Client: A glutamate on one of the target's helices sits amid the site, ringed by a tryptophan and two arginines from my antibody Fv. The target is a YggL family protein from an unclassified Caballeronia.

Target sequence: MAKNYNRRQRKKLHLGEFQELVFRARAQLVQALDAEQIDILIDTFLEECVEANGMLVCGGINEDGLAFCVQSERLRGSATDSQREIMRQWLEGRPEFIDIEISALMDGWYGYPDD

Starting Fv: VH: QVQLQESGPGLVAPSQSLSITCTVSGFSLTSERVNWVRQPPGKGLEWLGMIWGSGTTDYNSALKSRLSISKDNSKSQVFLKMNSLHTDDTARYYCARGYNRRMDYWGQGTTVTVSS VL: DIVLTQSPASLSASVGETVTITCRASGNINILVAWYQQKQGKSPQLLVYYATRLADGVPSRFSGSGSGTQYSLKINSLQPDDFGSYYCQHSYKPYTFGGGTKLEIK

Co-folded model of the target and the binder:
């Protein structure tokens, strides 16, 4: 049964037009990288993919792969399907990554507990 | 079910332009990419290019000056345009969904003959 | 651009035989290779991706292998349904197909 909240309630509860959407990105490395290579790859990823396209990320890149939760850089903003495709395109454009997985948009406040 | 279907002109004169439409279903063009591949009669496959969910395009280097790939996300259609046709452009033209560095679903293809 | 050279261009074999098709890249493609089967008059179908992984529904008598610049598709115990053309394809940018291998019944 859906509740009918007023605008003030929806804003405080992050519902309706105040929903904030996020997505997850994962990939594996074709081969392990050393720490210097990973640092360079992280910096390139942050500059070219994340910062250039209005994203914020939480996660990392290590010798085995990449895993991030991705959100909009705008306060109260949602990640978009366009940003999901930009992330996928960037990862597939790099020879280092395979098994690229970009999740559907999900609620950043009410999403799955172990996401 | 993921499906792709090509629709083209059949016969086109040399020096004219080719336009082929790929109509897709079972996935969104905003999230998945589409490749174009052609096959001349009795010959092998040739990758022509692709359009990403973002609308960015990549092209076969040898054909880039003559190719344009575009799409209409709301109609679930991808368009291939090729200018300045030669008889060597006679081929079966396929569209295929790209996923994680592979083409996992293909249309049946449409034959285009370039002849005077 | 990286060029793929397939060999042999054609191959005749009997049902029950084992065949191997090779794909040589002009530069390192880091296992970013897929194999496609095309039966006469049909669209291509994905068999193998990332050099070694079978696509869904592909029988285990198909196997892919290789690294660096050398890749192979092996078909054990050929079945009547396996005859057709085979193509390798790399995704190391821009995408390119090999010239193909036609597998015919002896």

Consultant: That is Glu92, numbering sequentially along each chain. Every structure here is computed, and each verdict on binding is drawn from those models rather than measured. Each mutant is compared with the parent sequence, the best design so far.

Client: VH Trp52 rests against target Gln89 and Glu92. Say I claim VH Trp52Arg would impair recognition. True?

Consultant: True, predicted recognition is severely impaired, and no reliable complex emerges. Arginine could pair with the glutamate, but probably cannot replace the ring's broad, flat surface.

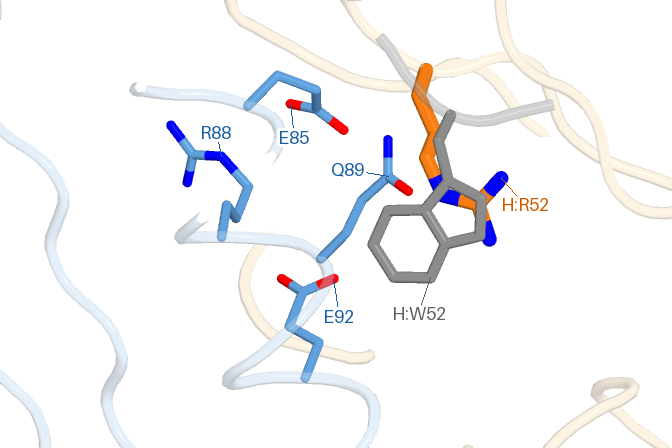
VH Trp52Arg beside target Gln89 and Glu92, with the old side chain gray, the new one orange and target residues blue. The close-ups each come from a single predicted structure, whose polar contacts are dashed; the text follows the consensus of the predictions, so the two can differ.

Client: VH Gly53 hydrogen-bonds through its backbone to target Glu85. Should I expect VH Gly53Tyr to boost binding?

Consultant: No, expect a steep decline. The model finds no convincing fit, perhaps because a backbone this close to the helix leaves no room for a ring.

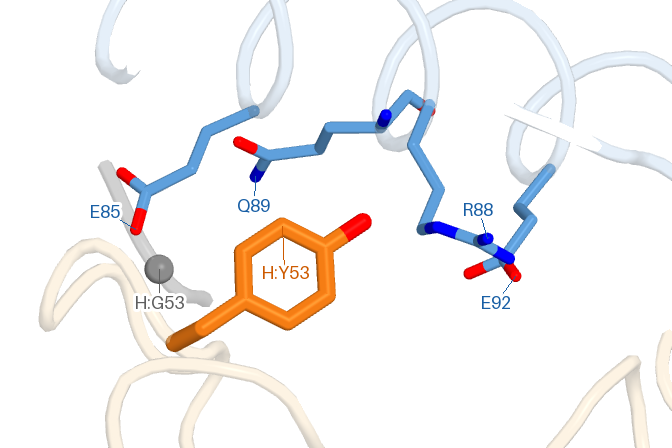
VH Gly53Tyr near target Glu85, Arg88 and Gln89.

Client: VH Asn100 lies against target Asp99 and Ile100, hydrogen-bonding to the latter's backbone. Which way does binding move with VH Asn100Ile?

Consultant: Sharply downward, by prediction, with the docking left uncertain. Isoleucine has no amide to offer that backbone, which may explain it.

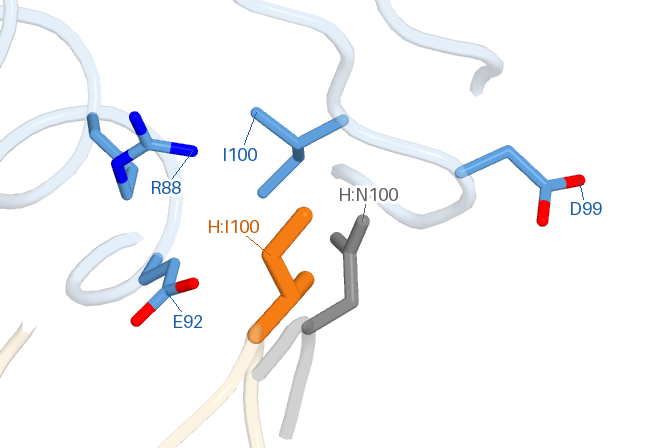
VH Asn100Ile near target Asp99 and Ile100.

Client: VL Tyr50 covers target Ile98 and Asp99 and hydrogen-bonds to the Asp99 backbone. Would VL Tyr50Pro impair recognition?

Consultant: Yes, heavily in the prediction, which yields no trustworthy arrangement. Proline gives up both aromatic ring and hydroxyl, and may distort CDR-L2.

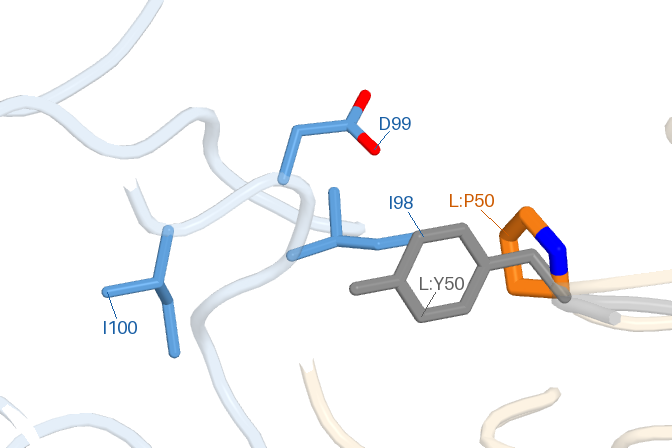
VL Tyr50Pro near target Ile98 and Asp99.

Client: VH Arg101 leans on target Glu92 and hydrogen-bonds to the backbones of Glu92, Arg94 and Phe97. Should I expect a boost from VH Arg101Lys?

Consultant: Yes, a large boost is likely. Lysine still leans on Glu92 and bonds to the Arg94 and Phe97 backbones, while VL Asn30 gains contact with target Val30. Its compact charged tip may suit the carbonyls at the helix's end better than arginine's wide one. This mutant becomes the parent sequence.

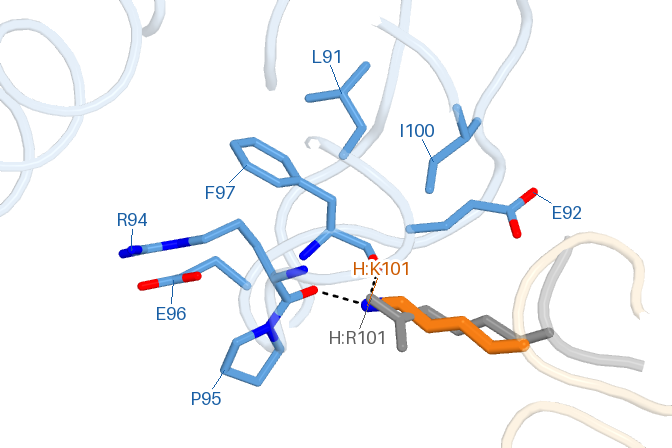
VH Arg101Lys among target Glu92, Arg94 and Phe97.

Client: VL Lys93 only grazes target Gly93. Where does binding go with VL Lys93Tyr?

Consultant: Downward, in the model. Tyrosine makes no lasting contact. Losing a positive charge near an acidic target might matter, but the contacts don't settle it.

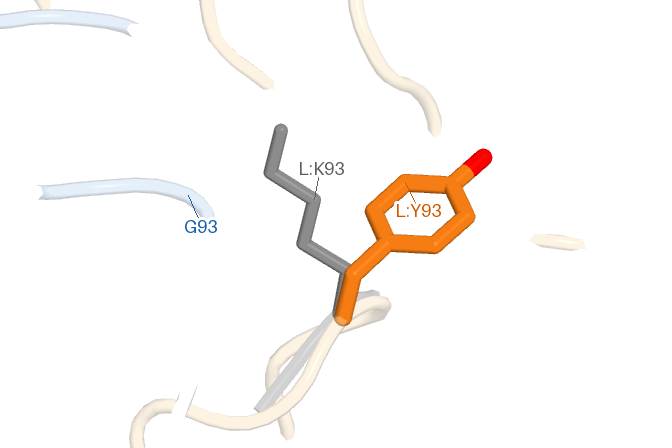
VL Lys93Tyr near target Gly93.

Client: VL Leu32 sits against target Pro95, and VL Tyr50 against Ile98 and Asp99. Suppose I say VL Leu32Val/Tyr50Trp would impair recognition. True?

Consultant: True, the predicted loss is large, with no dependable binding mode. Valine may fall short of the proline, or tryptophan may crowd the loop; the two swaps can't be separated.

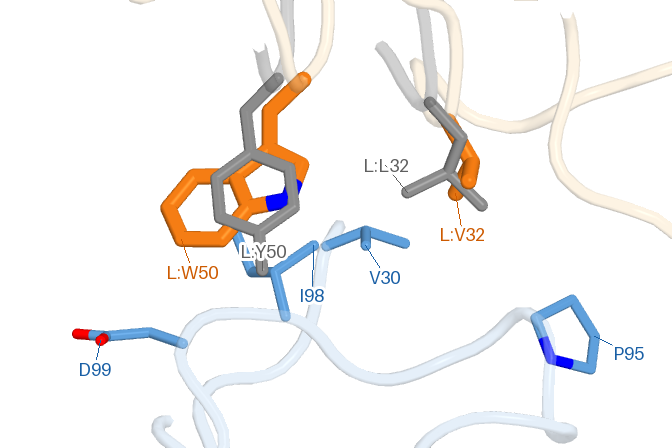
VL Leu32Val/Tyr50Trp near target Pro95, Ile98 and Asp99.

Client: VH Ser54 hydrogen-bonds to target Gln89. Should VH Ser54Thr boost binding?

Consultant: Yes, a boost is predicted. Threonine keeps that bond and also nestles against target Glu85 and Ile86, presumably thanks to its extra methyl group. The swap joins the parent sequence.

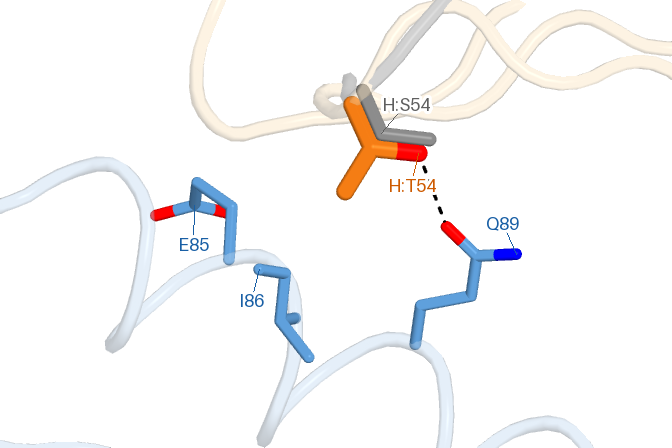
VH Ser54Thr beside target Glu85, Ile86 and Gln89.

Client: The backbone of VH Ser31 hydrogen-bonds to target Arg88. Which direction does binding take with VH Ser31Trp?

Consultant: Downward, the model says. Tryptophan keeps the bond and spreads over target Arg84, Glu85, Arg88 and Ile102, and VH Glu32 gains a salt bridge to Arg88. However, VH Asn100 loses a bond from its backbone to target Glu92. The bulk may shift the Fv, so more contact need not mean a better fit.

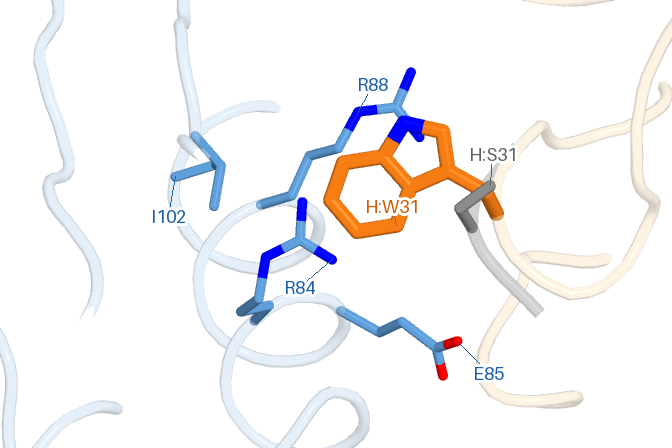
VH Ser31Trp near target Arg84, Glu85, Arg88 and Ile102.

Client: VH Asn100 has that Glu92 bond, plus its hold on target Asp99 and Ile100. Is it true that VH Asn100Gln would impair recognition?

Consultant: Not true; predicted recognition stays steady. Glutamine keeps the Asp99 and Ile100 contacts, including the bond to the Ile100 backbone, though the Glu92 bond goes, as does one from VH Thr56 to target Gln89. Given the isoleucine result, the amide seems to matter more than length. The parent sequence keeps asparagine.

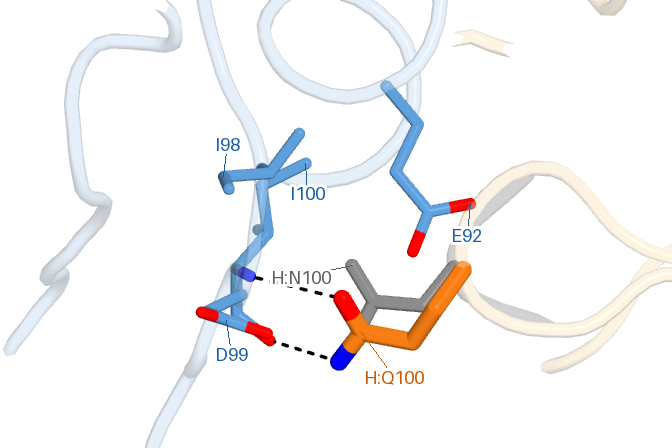
VH Asn100Gln near target Glu92, Asp99 and Ile100.

Client: VH Trp52 contacts target Gln89 and Glu92, while VH Lys101 contacts Glu92 and the Arg94 and Phe97 backbones. Should I expect a boost from VH Trp52Ser/Lys101Tyr?

Consultant: No, expect a steep decline, with no credible complex. A broad ring and a charged tip vanish together, so either loss could be responsible.

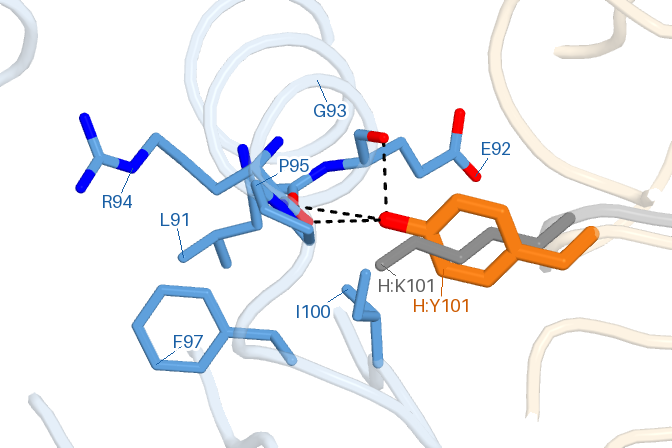
VH Lys101Tyr, one of the two swaps, near target Glu92, Arg94 and Phe97.

Client: VH Thr30 brushes target Glu85, and VH Arg33 forms a salt bridge with Glu92. How does binding move with VH Thr30Lys/Arg33Thr?

Consultant: Upward, by prediction. Lys30 still only brushes Glu85, and Thr33 has no stable contact, so the salt bridge appears dispensable. Lysine may add distant attraction, or removing arginine may ease the repulsion from target Arg88 seen in the starting model. Neither swap earns the credit alone, and both enter the parent sequence.

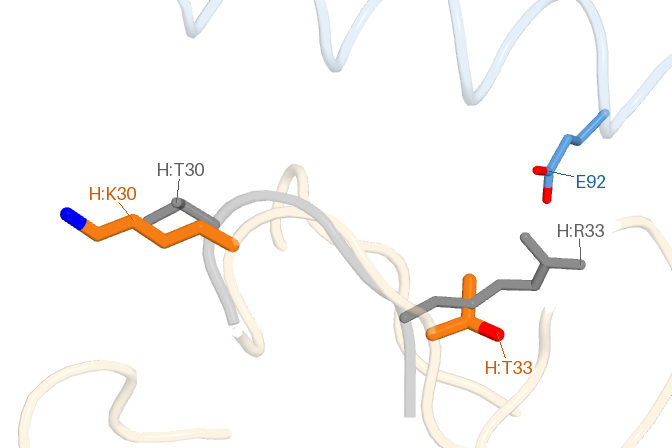
VH Thr30Lys/Arg33Thr, shown with target Glu92.

Client: VL Arg53 makes a salt bridge with target Asp99. My claim is that VL Arg53His would impair recognition. True?

Consultant: Not true; recognition holds level in the model. Histidine makes no persistent contact, but VL Tyr50 picks up packing and a hydrogen bond with Asp99, possibly compensating. Arginine stays.

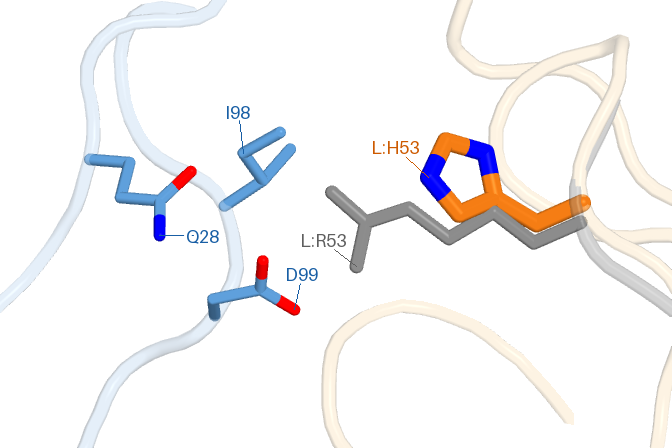
VL Arg53His near target Gln28, Ile98 and Asp99.

Client: VH Thr54 touches target Glu85 and Ile86 and bonds to Gln89; VH Lys101 meets Glu92 and bonds to the Arg94 and Phe97 backbones. Should VH Thr54His/Lys101Arg boost binding?

Consultant: No, expect a large decline. Histidine keeps the packing but trades the Gln89 bond for one to target Ser82. Arginine adds bonds to the Leu91 and Glu92 backbones, yet it reverses an earlier gain, so it plausibly contributes to the loss. Histidine's share is unknown.

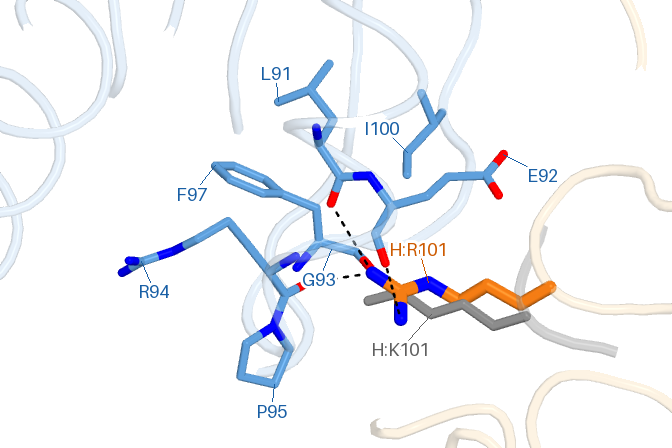
VH Lys101Arg, one of the two swaps, among target Leu91, Glu92, Arg94 and Phe97.

Client: VL Val33 has no regular contact with the target. Which way does binding go with VL Val33Leu?

Consultant: Nowhere; the prediction stays flat. Leucine doesn't engage the target either, and the Fv apparently tolerates both. Valine remains.

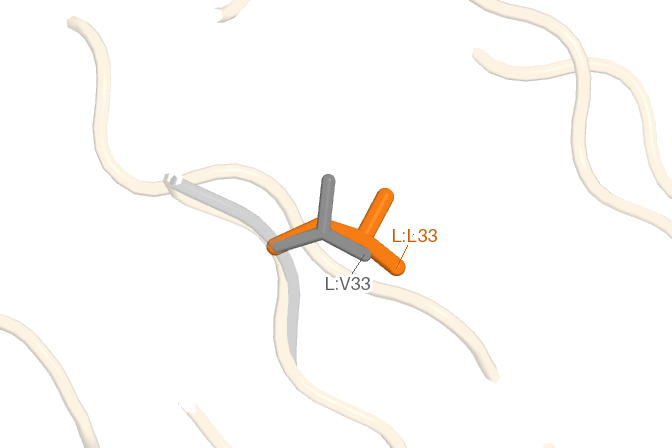
VL Val33Leu, with no target residue close enough to draw.

Client: VH Ser31 now only skims target Glu85 and Arg88. Would VH Ser31Gly impair recognition?

Consultant: No, predicted recognition stays steady. Glycine skims the same pair, suggesting that the hydroxyl adds little and that this position tolerates small residues better than tryptophan. Serine is retained.

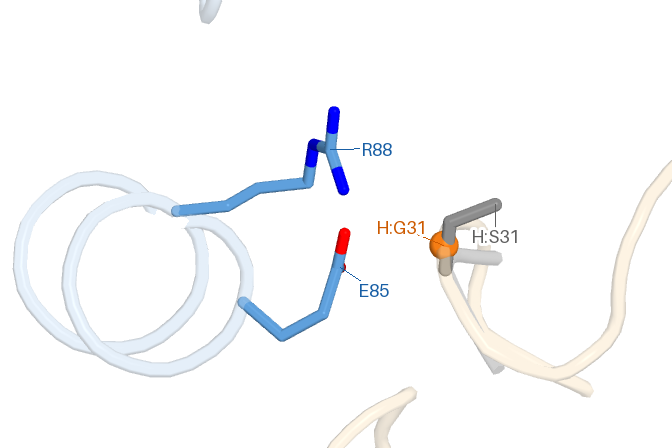
VH Ser31Gly near target Glu85 and Arg88.

Client: Which design comes out best overall?

Consultant: The one carrying VH Thr30Lys/Arg33Thr/Ser54Thr/Arg101Lys, with VL unchanged. It is predicted to bind far better than the start, with a confidently modelled interface.

Final Fv: VH: QVQLQESGPGLVAPSQSLSITCTVSGFSLKSETVNWVRQPPGKGLEWLGMIWGTGTTDYNSALKSRLSISKDNSKSQVFLKMNSLHTDDTARYYCARGYNKRMDYWGQGTTVTVSS VL: DIVLTQSPASLSASVGETVTITCRASGNINILVAWYQQKQGKSPQLLVYYATRLADGVPSRFSGSGSGTQYSLKINSLQPDDFGSYYCQHSYKPYTFGGGTKLEIK

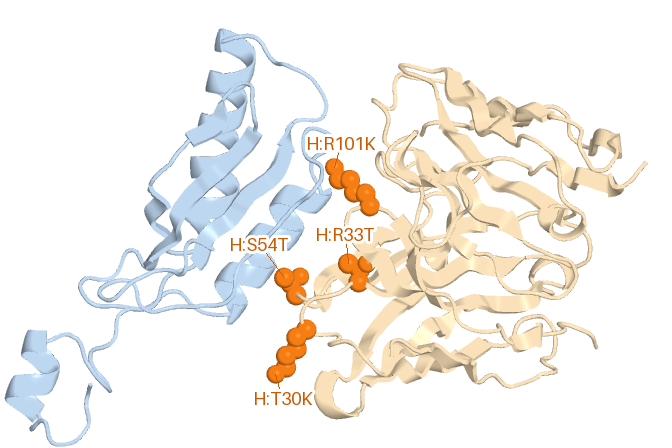
The whole final complex, with the target pale blue, the binder pale orange and the side chains that differ from the start as orange spheres.

Client: So what does this target want from a binder?

Consultant: Along the helix, the predictions favor tryptophan at VH 52 over target Gln89 and Glu92, glycine at VH 53, and threonine at VH 54, which combines packing with a bond to Gln89. VH Thr56 bonds to that glutamine too.

On the following loop, they favor lysine at VH 101 for the Arg94 and Phe97 backbones, and an amide at VH 100 for the Ile100 backbone. VL supplies Tyr50 against target Ile98 and Asp99, Leu32 and Tyr92 against Pro95, and Ile31 against Val30. They also favor keeping VL Lys93 and pairing VH Lys30 with Thr33.

They argue against bulky rings at VH 31 or 53, arginine at VH 52 or 101, isoleucine at VH 100 and proline at VL 50. The salt bridges to target Glu92 and Asp99 each look expendable; in these models, close fit and hydrogen bonds to the target's backbone seem to matter more.